Side-chain replacements in a minibinder against a pyridoxamine 5'-phosphate oxidase domain

The surface that the binder covered lay across several strands, helices and loops of its target, a pyridoxamine 5'-phosphate oxidase N-terminal domain-containing protein. It mixed nonpolar side chains with acidic and basic ones. All structures and binding effects described here were predicted by computation, and none was measured.

Target sequence: MRKPVPMLDSHLSGDEFLKLIVDSFQSVVFGTVDQNGDPHTNVADIEVLDGNRLIFATTYQKPFYQRLKAHPRISITALKGSETLDSVGFTLTGTATEVNQQYLEQIFDARPEMQQISSNHSERRSILRPFAITPIAGSIYDLRQQPIFQKRIEF

Starting binder, 67 residues: EDVIEHVKRTGSTDWDDIELAIATGRILIKLFGDPEQPTPNGEELKAEAAEYLRVAEAAAERRRRAQ

The two are predicted to dock like this:
């Protein structure tokens, strides 16, 4: 289960910010651009933090995969909370690059649900493609506190 | 052993089993169930996801009745 977002302050580091994305948000909206320059959004999970890169996987059968290959500059965002004053949200821009298939093993080791769908299904492994997001810049907002917390982070 | 095979076999209402079944069903939907990004086996995988969620819901209901 996703962890609660702790109360945030000005000591939040870039590494801690990336870890929040994996541990507390996990499901994020990707903003991608296709080969015609048109914007698209879709949801995907961030599975692992590996060093300073966020690791996720998708299937090569999706247009999302083709958009990532054609235009690796992306953004991700998520919002947590059901009301304005309990809301925490972030955005992050970065470059998503396909990585070696062995990164799927790190995902499977960290995520039991990913292991469930793939462990006896070599056909699913064969269509999954792992990516790493190298972060560029982000921001995070915490409306649960007064004064509100906001921070921009450069990587 | 797959978590829903375990739950079906034992009748488990362990919250860890229920949460894993939910998470497994949800990730199948996220990977394969997007109607704007259809895949060749998408319908079969959506049906598999629904089975994970059905088993989890039944187990959660049994857990609530036992409280």
């Amino acid at each position: 289960m996703r962890k609660p977002v702790p109360m945030l302050d000005s000591h939040l580091s870039g590494d801690e910010f990336l870890k929040l994305i994996v541990d507390s948000f996990q499901s994020v909206v990707f903003g991608t651009v296709d080969q015609n320059g048109d914007p698209h959004t879709n949801v995907a999970d961030i599975e692992v933090l590996d060093g300073n890169r966020l690791i996720f996987a998708t299937t090569y059968q999706k247009p999302f995969y083709q958009r990532l290959k054609a235009h690796p500059r992306i953004s991700i965002t998520a919002l947590k909370g059901s009301e304005t004053l309990d809301s925490v949200g972030f955005t992050l821009t970065g470059t998503a690059t396909e990585v070696n298939q062995q990164y799927l093993e790190q995902i499977f080791d960290a995520r039991p649900e990913m292991q469930q769908i793939s462990s006896n299904h070599s056909e699913r492994r064969s269509i999954l493609r792992p990516f790493a997001i190298t972060p560029i810049a982000g921001s995070i907002y915490d409306l649960r506190q007064q004064p509100i917390f906001q921070k921009r982070i450069e990587f | 052993e797959d978590v829903i095979e375990h739950v079906k076999r034992t009748g488990s209402t362990d919250w860890d089993d229920i949460e894993l079944a939910i998470a497994t069903g949800r990730i199948l939907i996220k990977l394969f169930g997007d109607p704007e990004q259809p895949t060749p086996n998408g319908e079969e995988l959506k049906a598999e996801a629904a089975e994970y969620l059905r088993v989890a819901e039944a187990a959660a209901e049994r857990r609530r009745r036992a409280q």

The binder's second helix supplied most of the starting interface. Its L20, A23, T24, I27 and L28 lay along the target helix running from P112 to I117, its K30 paired with target D45, and its L31 and F32 reached target L128 and I127, respectively. The following loop passed over target Q61 to F64. Each step was judged against the current lead, the best design up to that point, beginning with this one.

Engineered into the starting design in step 1, K30S and F32P were predicted to loosen binding greatly. Binder K30 had formed a salt bridge with target D45 and a hydrogen bond to target S27, while F32 had rested against target I127. The variant could not be placed reliably on the target, so its contacts were unknown and the loss could not be divided between the replacements. Neither was kept.

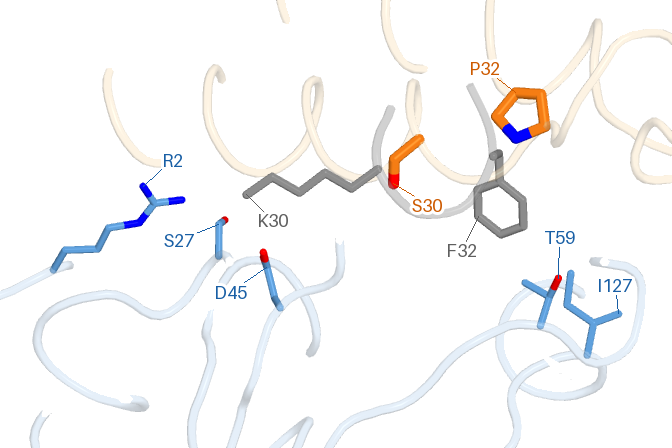
K30S and F32P near target R2, S27, D45, T59 and I127, with old side chains in gray, new ones in orange and target residues in blue. Throughout, dashed lines are the polar contacts of just the one model drawn; some don't hold up in repeat predictions, and the text doesn't count them.

With E19A and F32P in place in step 2, the modelled binder engaged the target far worse than the current lead did. Binder E19 had only grazed target M1, and again no dependable bound arrangement emerged. Proline was the common factor in the two rejected variants. It lacks both an aromatic ring and a backbone amide hydrogen, so it may have removed packing and distorted the end of the helix.

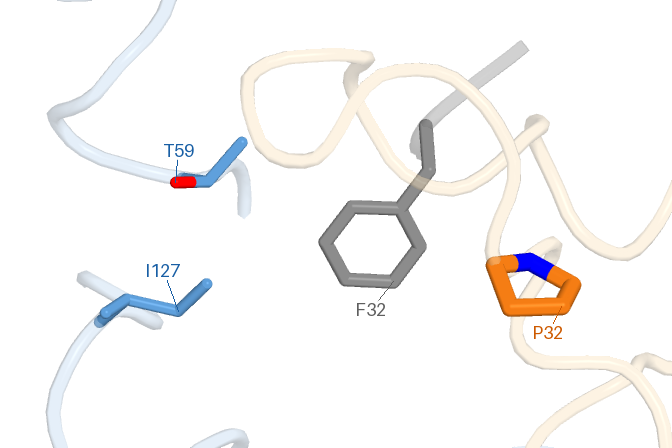
F32P, with the variant overlaid on the earlier design's pose, beside target T59 and I127.

For K30H with Y52D in step 3, the prediction in brief was weaker binding. Histidine gave up the lysine's bonds to target D45 and S27 and merely brushed target K62, although binder R26 took over a salt bridge to D45. In the third helix, aspartate lost the tyrosine's faint contact with target Q116. Either replacement could have been responsible, and the starting design remained the current lead.

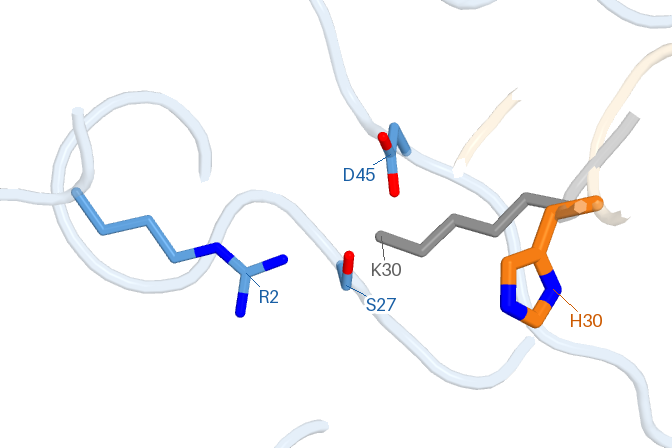
K30H shown with target R2, S27 and D45.

In step 4, there was reason to expect that K30L made binding stronger. Leucine packed against the target strand at V43, A44 and D45 and preserved the backbone hydrogen bond to target K62. It also removed a positive charge near target R2, though binder R26 acquired both that unfavorable neighbor and the salt bridge to D45. The likely advantage was added nonpolar packing while the acid still had a partner. This variant became the current lead.

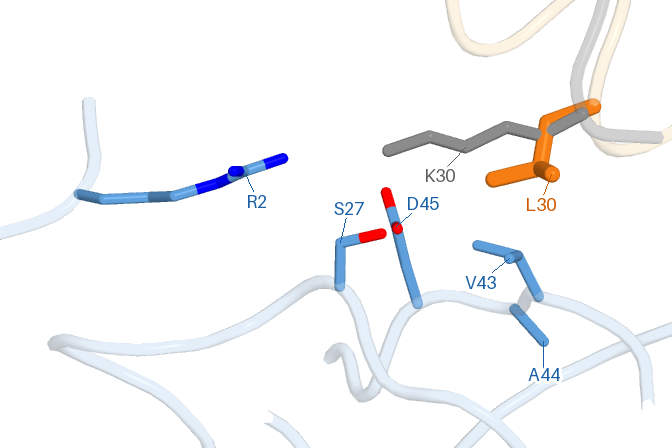
K30L beside target R2, S27, V43, A44 and D45.

Taken together, D2H and F32N in step 5 amounted to a large predicted loss for binding. Binder position 2 made only glancing contacts before and after. In the current lead, however, F32 nestled among target T59, I117, R124, I127 and L128, and asparagine kept none of that packing. A small polar amide is a poor match for such a largely nonpolar site, making F32N the more probable cause. The pair was dropped.

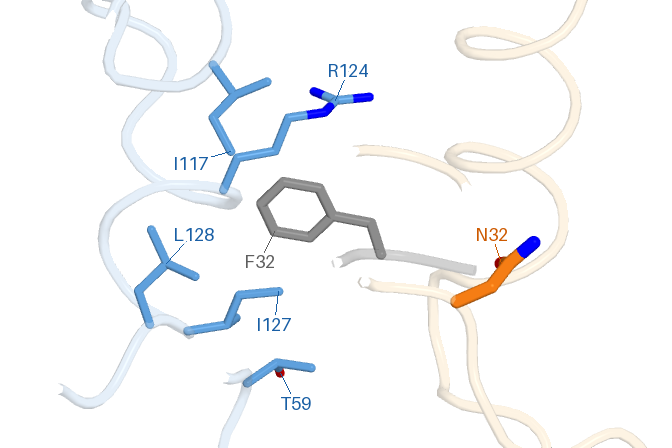
F32N among target T59, I117, R124, I127 and L128.

Introduced into the current lead in step 6, I27K and L45I tightened the computed binding. Binder I27 had lain against target D45 and E113 without being able to offset their charges. Lysine retained much of the packing through its hydrocarbon stem and added salt bridges to target D45, E47 and E113. Binder position 45 scarcely reached target R124 with either side chain, so charge pairing was the likelier explanation. Both replacements were carried forward.

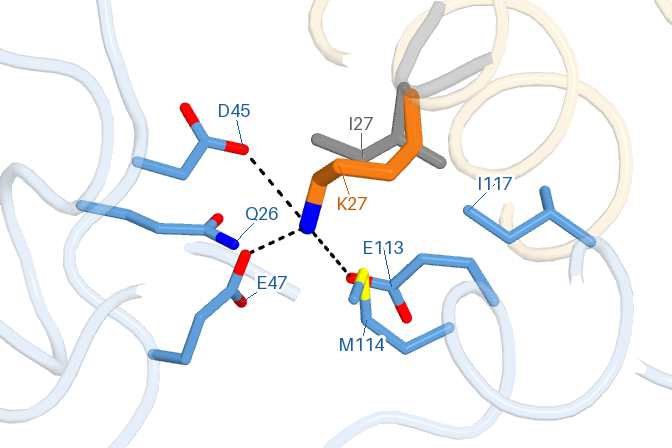
I27K with target Q26, D45, E47, E113, M114 and I117.

With L30W in place in step 7, the target was predicted to be held less well than by the current lead. Tryptophan kept the contact with target V43 and the backbone hydrogen bond to target K62, but lost leucine's packing on target A44 and D45. The broad, rigid ring apparently fitted this strand less closely than a smaller aliphatic group. Leucine stayed.

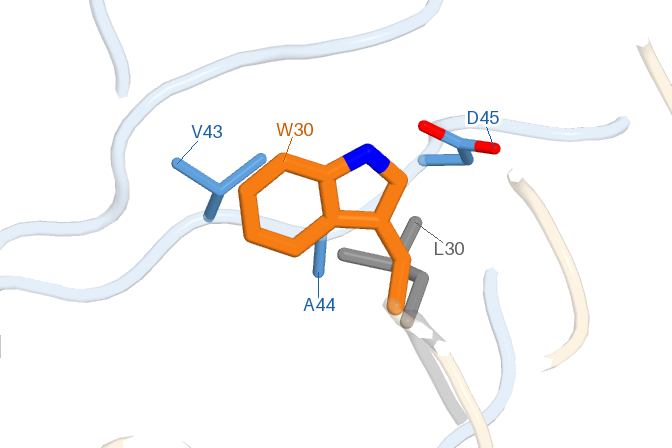
L30W next to target V43, A44 and D45.

The short verdict on E36Q and E48H in step 8 was no expected change in binding. In the binder's loop, glutamine lost the glutamate's packing on target P63 and its salt bridge to target R67. In the third helix, histidine exchanged a salt bridge with target R124 for a hydrogen bond and packed against target H121. Losses and gains may have cancelled, or both sites may have mattered little. The current lead was retained.

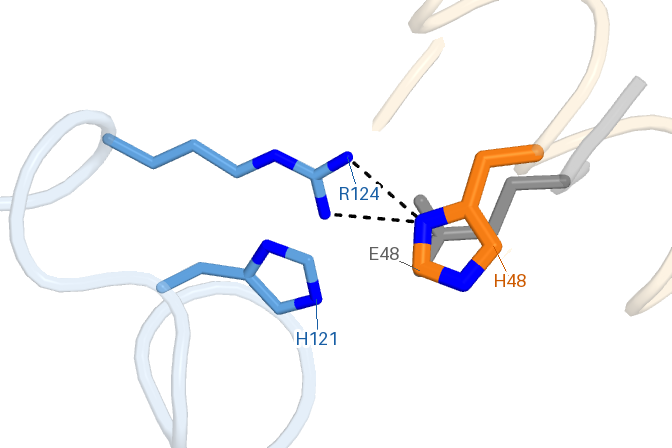
E48H alongside target H121 and R124.

The combination of K27R and L30F in step 9 was expected to make binding weaker. Arginine preserved the salt bridges to target D45, E47 and E113 but brought its charge close to target R111. Phenylalanine, like tryptophan before it, packed only on target V43, and the backbone hydrogen bonds from binder positions 30 and 31 to target K62 disappeared. Repulsion, an ill-fitting ring or both could account for the result, and neither replacement was adopted.

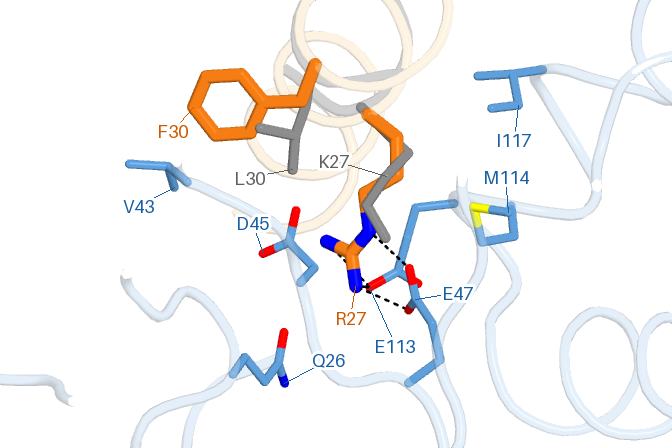
K27R and L30F with nearby target residues, including V43, D45, E47 and E113.

As modelled, D34Y and I45W in step 10 were a non-event for binding. Binder loop position 34 stayed at the fringe of target K62, whereas tryptophan reached from the third helix to lie against target E123, R124 and I127. The contacts did not explain why this added packing brought no benefit, and the pair was set aside.

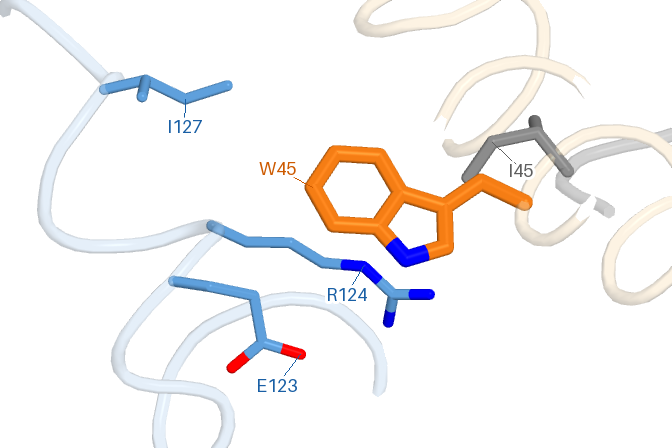
I45W near target E123, R124 and I127.

Built into the current lead in step 11, D2Y left predicted binding about where it was. Aspartate, near the binder's amino terminus, had hardly met target Q116. Tyrosine leaned on that residue and formed a hydrogen bond to target N120. Contacts made by a chain end may repay little more than the cost of holding it still, which could explain the result. The replacement was not kept.

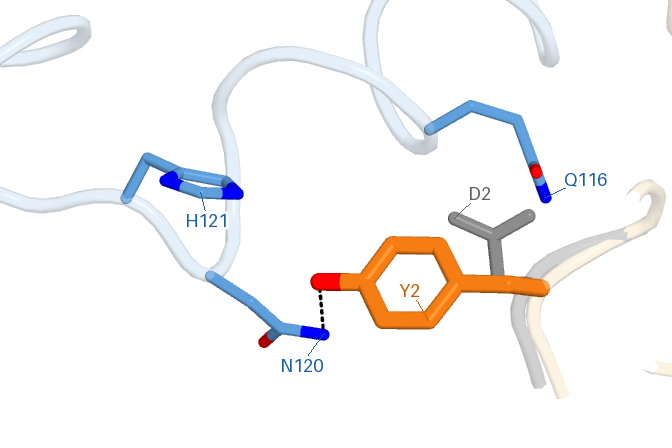
D2Y shown with target Q116, N120 and H121.

With D2L and G33V in place in step 12, the computed binding was better than that of the current lead. Leucine packed on target Q116, and binder K27 gained contact with target I117, while valine had no persistent target partner. Since tyrosine had also reached Q116 without benefit, that contact was an incomplete explanation. Replacing glycine may have stiffened the loop after the second helix, but neither change was tested alone. Both entered the current lead.

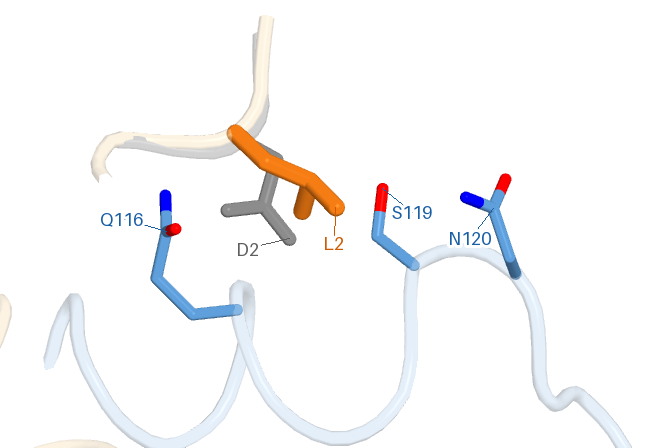
D2L beside target Q116, S119 and N120.

For T39S in step 13, the prediction came down to little or no change. Binder T39 had touched target Q61 in the starting design, but in the current lead it made no lasting contact, and neither did serine. Removing a methyl group from this loop position presumably altered little at the interface. Threonine was retained.

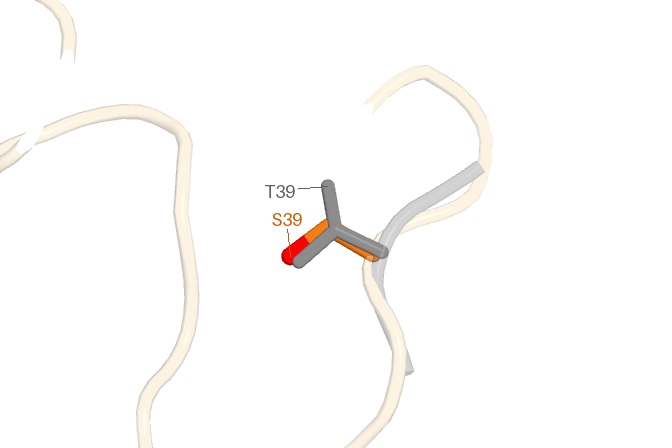
T39S, with no target residue near enough to be drawn.

There was reason to expect that L20I, in step 14, made binding neither stronger nor weaker. Isoleucine maintained the second helix's packing against target P112 and Q116 while losing that against target E113. The site seemed to tolerate different branching in a nonpolar side chain of the same size. The current lead kept its leucine.

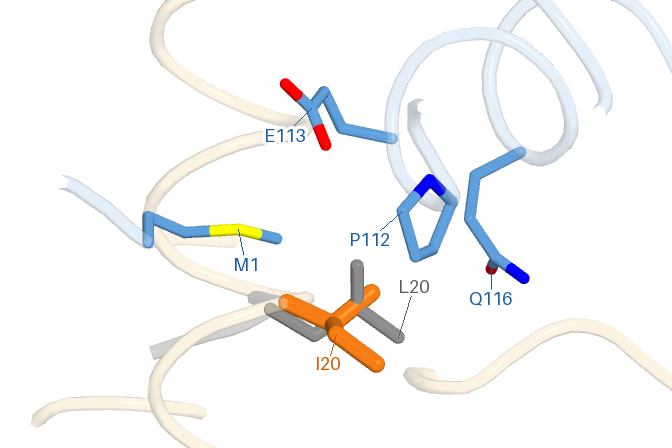
L20I with target M1, P112, E113 and Q116.

On the computed evidence, L2N and T10N in step 15 were neutral for binding. Asparagine at binder position 2 only skimmed target Q116, and position 10, in the first helix, had no regular target contact in either form. The pair was not carried forward, but it suggested that leucine's packing was dispensable and lent indirect support to a role for G33V in step 12.

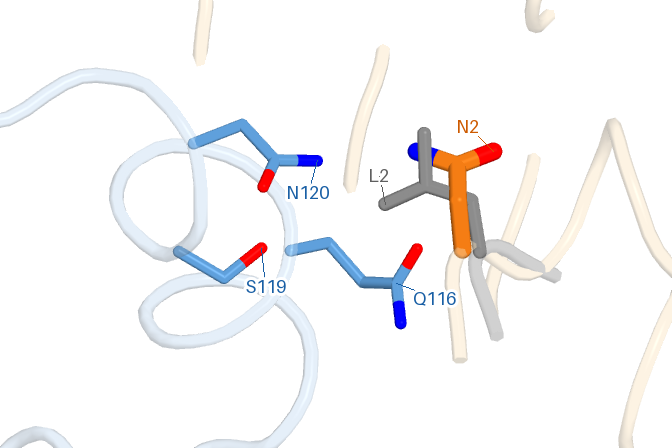
L2N near target Q116, S119 and N120.

Engineered into the current lead in step 16, T24W and E36L sharply loosened the modelled binding. Threonine had rested on target Q116 alone, whereas tryptophan spread across target E113, M114, Q116 and I117. Meanwhile binder L20 lost its packing on Q116, and binder K27 and L28 lost theirs on I117, as though the ring had crowded out its neighbors. Leucine at position 36 also gave up contact with target P63 and R67. A similar loss had been tolerated in step 8, which pointed toward tryptophan without isolating it. Both were rejected.

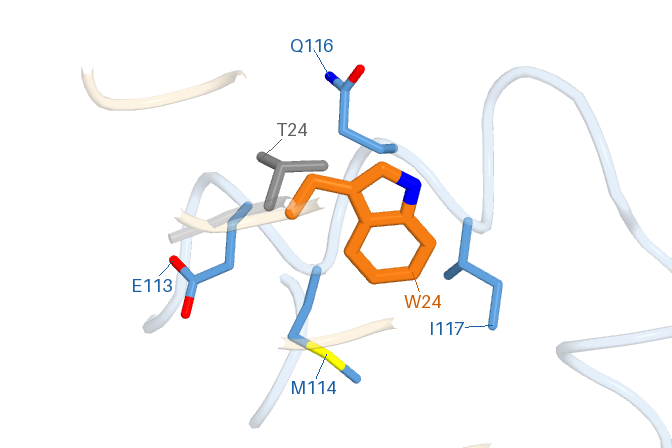
T24W against target E113, M114, Q116 and I117.

Carrying E19D and T24R in step 17, the binder was predicted to engage the target less well than the current lead. The shorter aspartate largely withdrew from target M1. Arginine packed on target E113 and Q116 and hydrogen-bonded to the latter's backbone, but binder V3 and L20 lost their packing on Q116, and binder K27 lost its salt bridge to E113. A large residue at position 24 may again have displaced useful contacts. The current lead was unchanged.

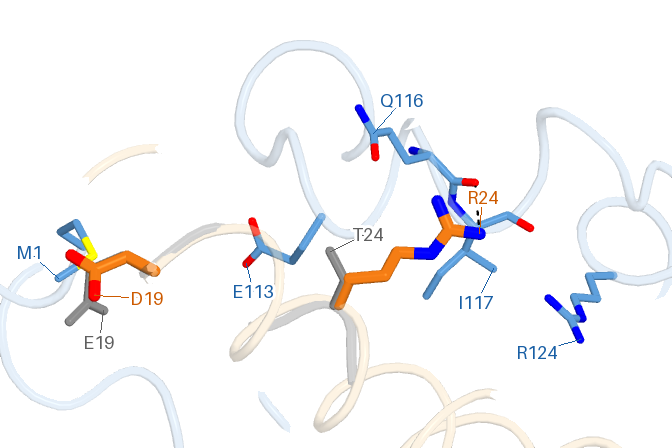
T24R and E19D with target M1, E113, Q116, I117 and R124.

In short, E1K with L20P in step 18 gave weaker expected binding. Binder position 1 remained marginal to target Q116 despite its reversed charge. Proline surrendered leucine's packing on target P112, E113 and Q116, while binder L2 lost its hold on Q116 and binder K27 its salt bridge to E113. Lost packing and a disturbed second helix were plausible causes, and the pair was discarded.

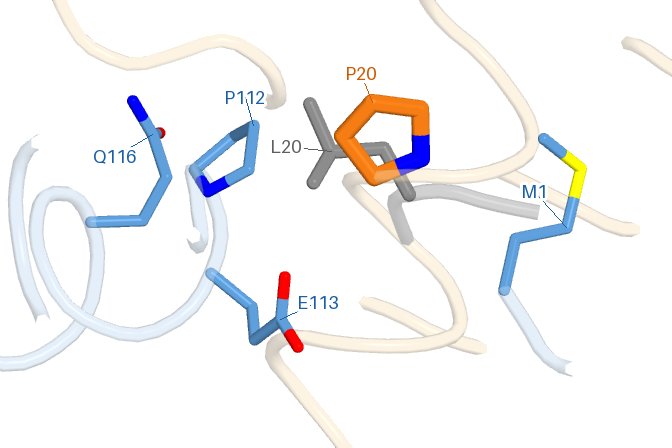
L20P beside target M1, P112, E113 and Q116.

The best design overall was the one from step 12, which carried D2L, I27K, K30L, G33V and L45I. It was predicted to bind far better than the starting design, and its interface was modelled with confidence.

Final binder sequence: ELVIEHVKRTGSTDWDDIELAIATGRKLILLFVDPEQPTPNGEEIKAEAAEYLRVAEAAAERRRRAQ

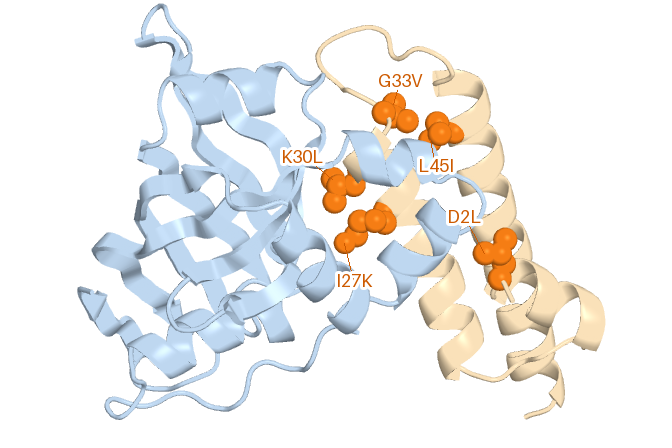
The whole final complex, with the target in pale blue, the binder in pale orange and side chains that differ from the start as orange spheres.

The predictions favored a binder whose second helix matched the target's chemistry position by position. At binder position 27 that meant lysine, facing the acidic group of target D45, E47 and E113. At position 30 it meant leucine against target V43, A44 and D45, with binder R26 also pairing with D45. Position 32 suited phenylalanine, seated among target I117, I127 and L128 and supported by binder L28 and L31. Along the target helix, position 20 accepted leucine or isoleucine, and position 24 fared best as a compact threonine. Outside this core, binder V3 contacted target Q116, and binder E36 and E48 paired with target R67 and R124, although those salt bridges appeared replaceable.

The predictions disfavored variants with proline at binder position 20 or 32, asparagine at 32, aromatic rings at 30 or bulky residues at 24, though most of that evidence came from paired replacements. Extra contacts at peripheral positions 2 and 45 offered no reliable gain. The favored side chains complemented the local target surface while leaving their neighbors' contacts largely intact.